The surface this binder covers is a largely hydrophobic stretch of a bacterial ribosome recycling factor domain-containing protein. Leucines and isoleucines from helices, strands and loops make up much of it, with polar and charged side chains around them.

Target sequence: MALQLPLSQIGNISTLDPRTLTVQPWEKSLLDEITRAIINANLGLNPQNNGEVIIISVPVLTEERRKDLVKRARAEGENAKVSLRTQRKDANDMVKSLKDEGLSEDAVKNAELDVQNLTNSYSTKVDELVSVKEEDIMKV

The starting binder has 85 residues and three helices: MSKLEEKLKEIQEFLKFKQENKEYIEKNPNSPIGKKYKALKKKGLKAIVDIIAYALIELIAAGGDDEDDFEASLLKEELEKEENQ

A model of the two together, with the target as the first chain:
Amino acid sequence: MALQLPLSQIGNISTLDPRTLTVQPWEKSLLDEITRAIINANLGLNPQNNGEVIIISVPVLTEERRKDLVKRARAEGENAKVSLRTQRKDANDMVKSLKDEGLSEDAVKNAELDVQNLTNSYSTKVDELVSVKEEDIMKV
Amino acid sequence: MSKLEEKLKEIQEFLKFKQENKEYIEKNPNSPIGKKYKALKKKGLKAIVDIIAYALIELIAAGGDDEDDFEASLLKEELEKEENQ
């Protein structure tokens, strides 16, 4: 359920229209600091400080914004692949442990193949999901 | 404690410390109290930005088209990554 924001603690956060947020901080001295913090967060927002409130509009998706969103989607795909590499290493370490406990060479070999096949299958799925997301971003 | 409650606590600590020590911080910015204020200010401002971003995510999701839902999802994922670090 939605955030409930105590007005006395941070000020007033309200919607001006369906794509525009206003922020009225409790202390007007915070207007410039909050505006700079929003810009420094690199969320693609363009806050407007009029000396009394900060007006924040969700930006219209330009080609430049679409390219940035594609870049972020690719970064998420690479992070998933890094996680898959870590999981592959952990699984191979488990296979080594089973070999040390006396599993046959054939059982170890089959386990190693299963780890490789599973890892390759998930890596392919990650690439497919990133590609679908890239296509969705570029259509808009 | 919820993630929202944690952020409000960080904002309250920043504002309360600022108000209680306003004159001393202005005269002694590099003192131990001044350095504590700078750390509390950094956390407090980040918490304020995070709350604004949550409000924007809810606003975008309330708009209801596929483009808005996708952008809200990406922004939400960025916020969750920062909170889990």

Every structure here is modeled, and every verdict on binding is a prediction from those models, not a measurement. Each round makes replacements in the binder's parent sequence, the best design so far, and is judged against it.

Round 1 combines I60F, L75Q and E78W. The binder's I60 rests on the target's V58, L75 grazes the target's L43, and E78 has no regular partner. On a quick pass, the trio seems to hurt predicted binding. No reliable pose emerges, so the blame cannot be assigned, and the parent stays.

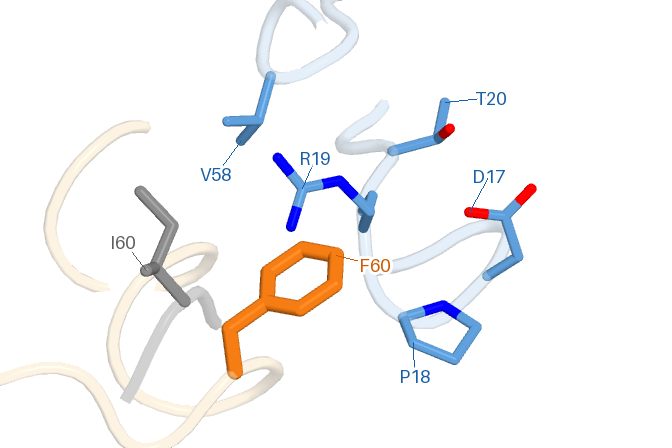
I60F overlaid on the parent pose near target R19 and V58, with the old side chain gray, the new one orange and target residues blue. Throughout, dashed lines are the polar contacts of just the one model drawn; a bond that most other predictions lack is treated as absent in the text.

The change in round 2 is L45A, E67F and E78L. Of these binder positions, only L45 has a steady contact, with the target's E33. The predicted hold is looser. The model cannot place this variant with confidence; alanine may leave a gap, but the other replacements could be responsible.

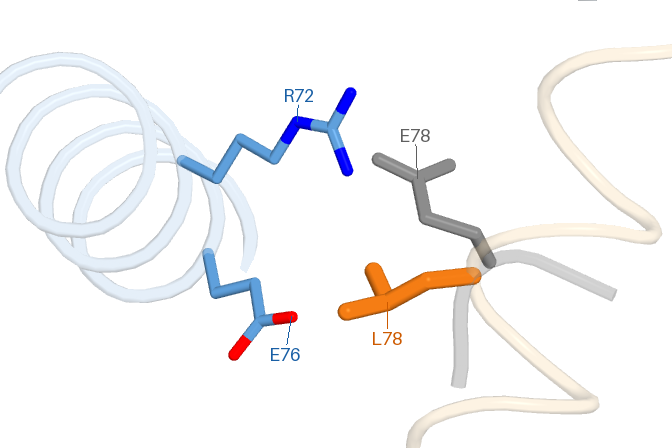
E78L overlaid on the parent pose near target R72 and E76.

Round 3 brings L15V, E77D and K81N. L15 brushes the target's Q9 and L30, while the other two make no lasting contact. Predicted binding stays put. The pose shifts, V15 meets the target's W26, and the binder's Q12 stops packing on target Q9. Gain and loss may cancel, and the parent is retained.

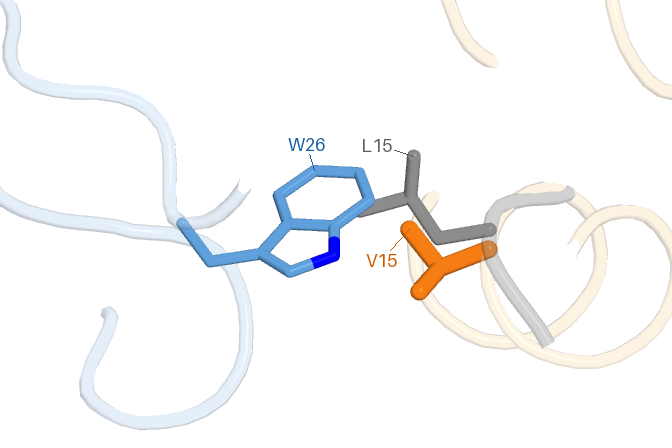
L15V beside target W26, with the old binder overlaid on the new pose.

In round 4, K18L replaces a lysine that forms a salt bridge with the target's E27. With it applied, contact with the target should weaken. There is no dependable pose, but leucine offers a carboxylate neither charge nor a hydrogen bond, which is a plausible cause.

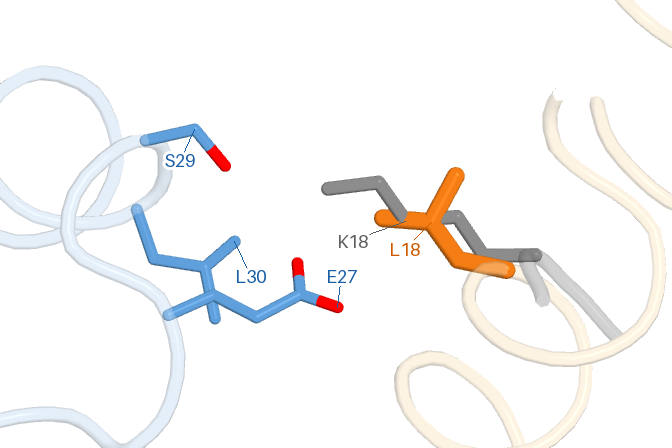
K18L overlaid on the parent pose near target E27, S29 and L30.

Round 5 tries L59W, where the binder's leucine lies against the target's T15, P18, R19 and T20. Computed against the parent, the outcome is negative for binding. The variant finds no convincing placement, perhaps because a large, rigid indole fits poorly against this turn of the target chain.

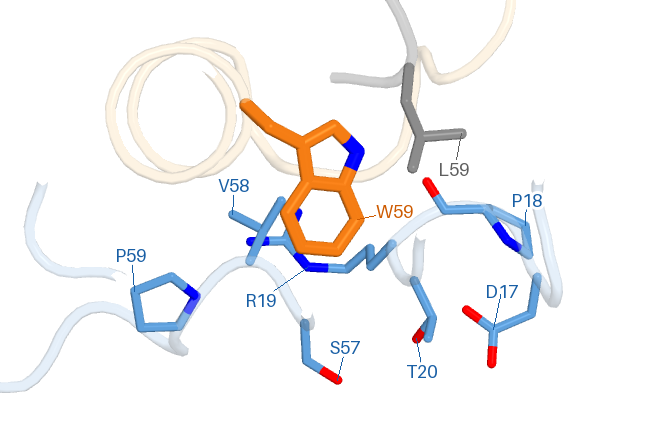
L59W overlaid on the parent pose near target D17, P18, R19 and T20.

Round 6 is V49I, at a valine nestled against the target's A37 and I38. At first glance in the model, it seems to hurt binding. The pose becomes uncertain. Isoleucine adds just one carbon, so there may be little spare room against this helix.

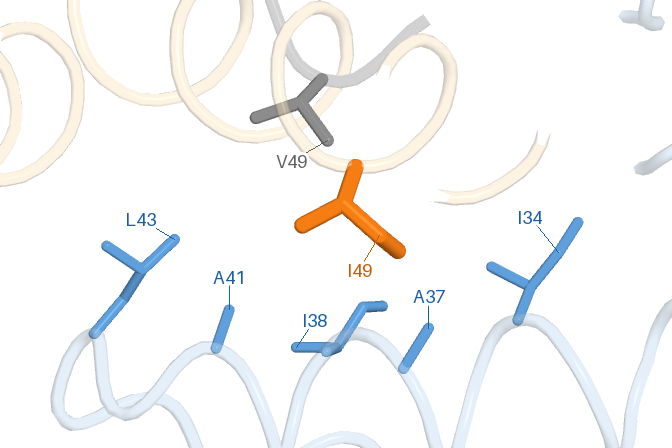
V49I with target I34, A37, I38 and A41.

Round 7 changes I48, which packs against the target's I34, by way of I48M. The modeled hold gets tighter. M48 keeps that contact, while the binder's F70 reaches target L61 and V140 and its E77 pairs with target K133. Binder Q12 and L59 lose their packing on target Q9 and T20. Flexible, unbranched methionine may let the helices settle differently. I48M enters the parent sequence.

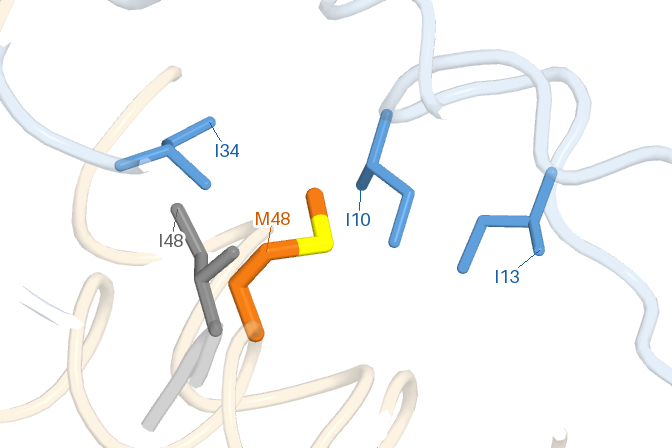
I48M with target I10, I13 and I34.

Round 8 applies K18L to this new parent, where the lysine still pairs with the target's E27. Predicted binding goes down sharply. Again no trustworthy pose appears, reinforcing the idea that a purely hydrocarbon side chain is unsuitable here.

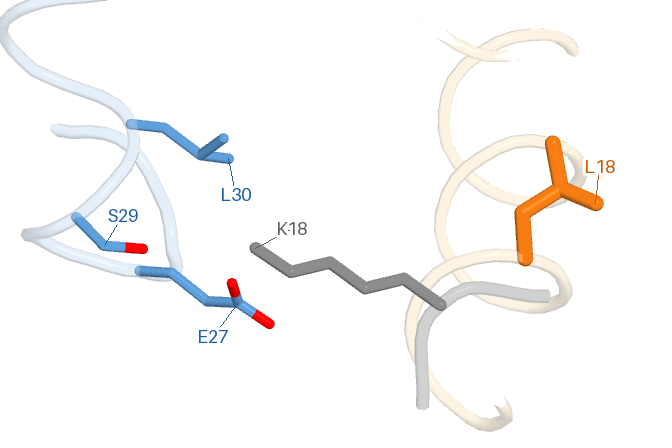
K18L overlaid on the methionine-bearing parent's pose near target E27, S29 and L30.

Round 9 groups K18H, K41N and E67W. The original residues form salt bridges with the target's E27, E33 and R66, respectively, and E67 also touches target V140. Contact with the target should weaken greatly. The model offers no firm pose. Removing these charge pairs together is a likely cause, though their separate costs are unknown.

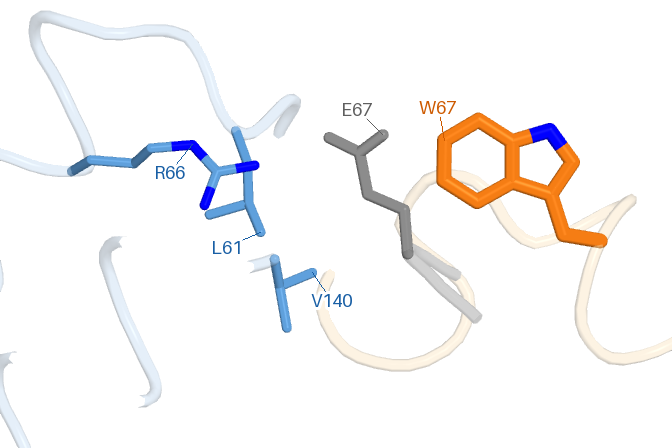
E67W overlaid on the parent pose near target L61, R66 and V140.

Round 10 makes E71I. The glutamate bridges to the target's R19 and leans on its L61. The computed outcome is strongly positive for binding. I71 packs against target P59. Elsewhere, binder L59 regains target T20, E67 hydrogen-bonds to the backbone of target L61, and E78 meets target L43. Isoleucine probably suits these nonpolar neighbors well enough to outweigh the lost salt bridge. E71I is carried forward.

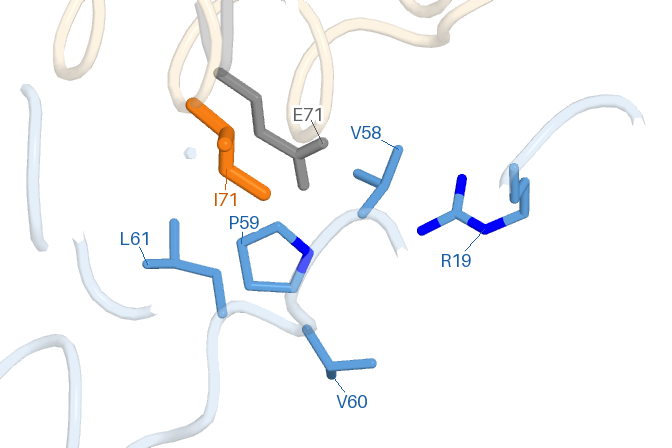
E71I with target R19, V58, P59 and L61.

Round 11 combines Q12K, A55S and L74F. Q12 skims the target's Q9 and I10, A55 sits loosely among its L3, L5, I13 and L21, and L74 packs on its L69. The set seems to hurt modeled binding. K12 remains peripheral, S55 meets target I13, and F74 keeps target L69. Binder L59 gains target T15, but E67 loses target L61. A hydroxyl in greasy surroundings may be costly, though nothing isolates it. The parent stands.

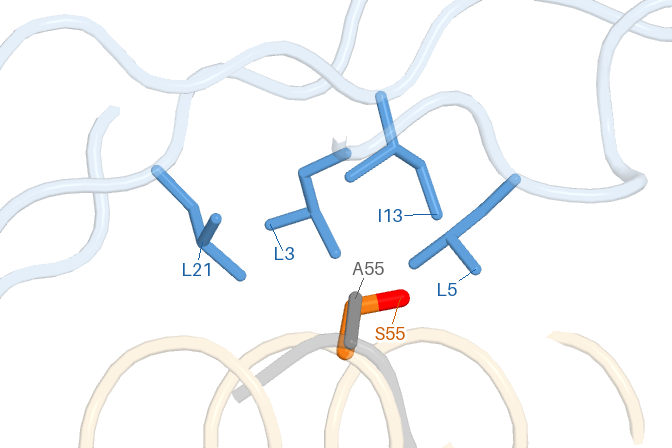
A55S with target L3, L5, I13 and L21.

The change in round 12 is L59Q, at a leucine now lying along the target's P18, R19, T20 and L21. The predicted hold is tighter. Q59 hydrogen-bonds to target T15 and to the backbone of D17, P18 and T20. The binder's first helix gains packing on target A2, L3 and L5, while its third gives up some contacts. An amide can satisfy polar backbone groups that leucine only covers, which may also explain why it succeeds where bulky tryptophan does not. L59Q joins the parent.

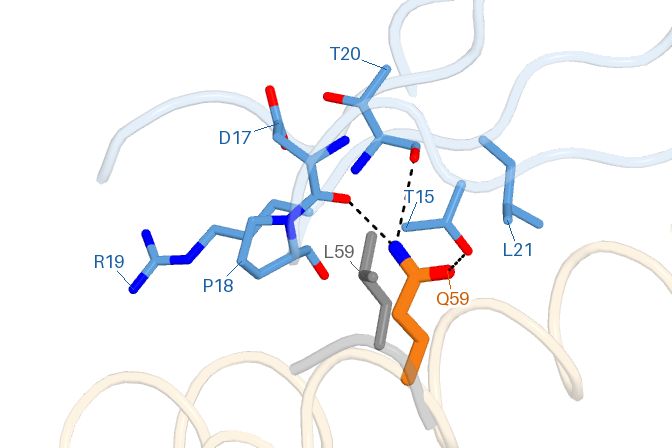
L59Q with target T15, D17, P18 and T20.

Round 13 introduces L4I, D68S and I71P. L4 touches the target's A2 and L3, D68 pairs with its R19, and I71 now packs against its R19, V58 and L61. Computed binding drops steeply, leaving no credible pose. Proline could disrupt the binder's third helix, but the lost salt bridge is another suspect.

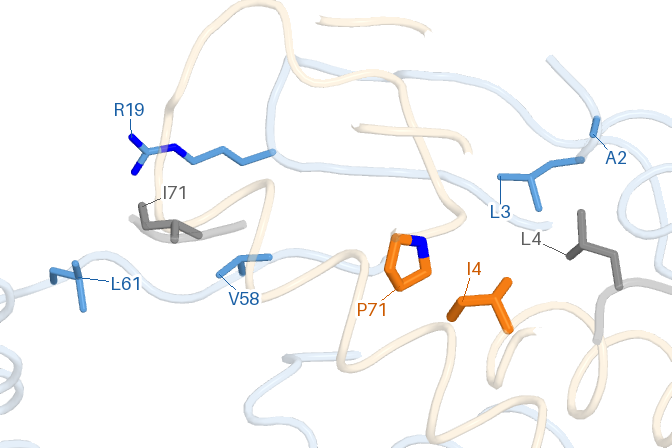
I71P and L4I overlaid on the parent pose near target A2, L3, R19, V58 and L61.

Round 14 tries K18Y, A55K and I71E. K18 binds the target's E27 and S29, A55 touches its L7, and I71 lies against its R19, V58 and L61. Contact with the target should persist about unchanged. Y18 packs on E27 and keeps the hydrogen bond to S29, K55 extends to target L21, and E71 restores the R19 salt bridge. So position 18 can apparently do without a charge in this setting. The other replacements may offset the reversal of E71I, but the contacts cannot settle that. None is kept.

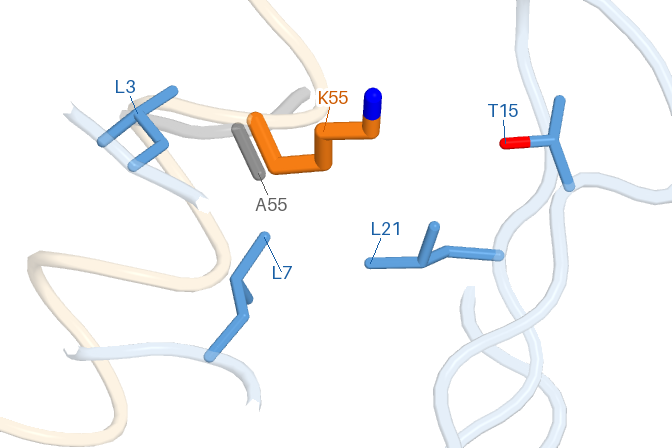
A55K with target L3, L7, T15 and L21.

Round 15 tests K41Y, where the lysine both packs against the target's E33 and forms a salt bridge with it. The computed outcome is strongly negative for binding. Y41 keeps the packing without the charge pair, and the binder's first helix loses contacts with target A2, L5 and Q9. The positive charge probably helps hold the binder in register.

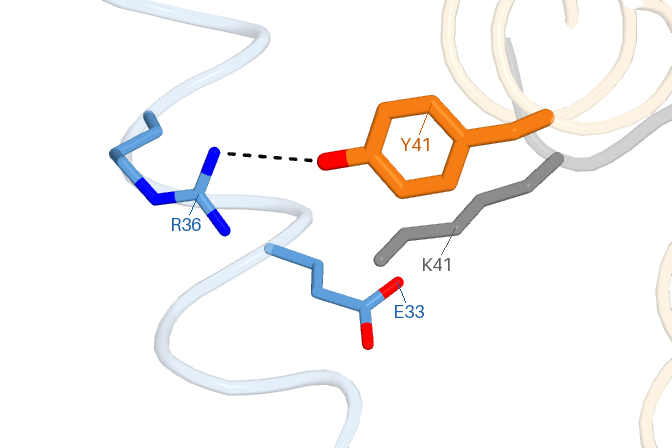
K41Y with target E33 and R36.

Round 16 brings V49S, D68N and E78R. V49 sits on the target's A37 and I38, D68 pairs with its R19, and E78 touches its L43 and bridges to its R72. The combination seems to help predicted binding. S49 keeps the same neighbors, N68 hydrogen-bonds to R19, and R78 hydrogen-bonds to the backbone of L43. Binder I52 gains target I38, although a few contacts go, including K18's with target S29. A smaller residue at 49 fits the crowding inferred from V49I, but the credit belongs to the group. All three are kept.

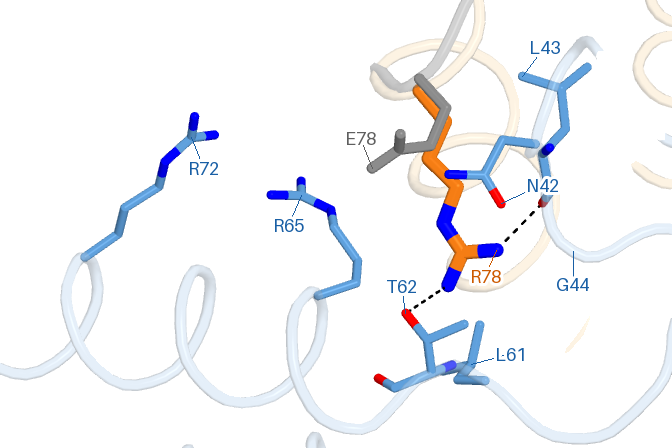
E78R with target L43, G44 and R72.

That makes the best design the one carrying I48M, V49S, L59Q, D68N, E71I and E78R. It has a confidently modeled interface and is predicted to bind far better than the start.

Final sequence: MSKLEEKLKEIQEFLKFKQENKEYIEKNPNSPIGKKYKALKKKGLKAMSDIIAYALIEQIAAGGDDENDFIASLLKERLEKEENQ

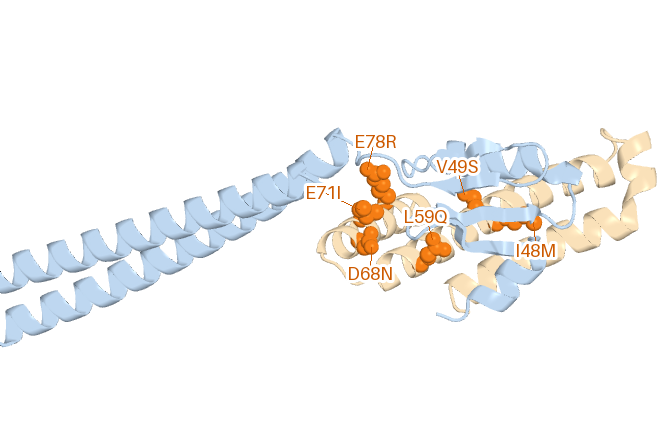
The final complex, with the target pale blue, the binder pale orange and side chains that differ from the start as orange spheres.

For this target, the predictions favor a hydrophobic core with well-placed polar groups around it. The binder's M48, I51, I52 and L56 cover the target's L7, I10, L21, V23, I34 and I38, and flexible methionine is preferred to isoleucine at 48. Binder position 49 appears to need a small side chain against target A37 and I38. The best-supported choices farther along are glutamine at 59, for the target's T15 and neighboring backbone, and isoleucine at 71, near target R19. Asparagine at 68 and arginine at 78 are supported only in combination with serine at 49.

The predictions also favor lysine at binder position 41, opposite target E33, and a side chain capable of polar contacts at 18, opposite target E27, with lysine the safest choice. They argue against leucine at 18, tyrosine at 41, isoleucine at 49 and tryptophan at 59, and, less certainly, against proline in the binder's third helix.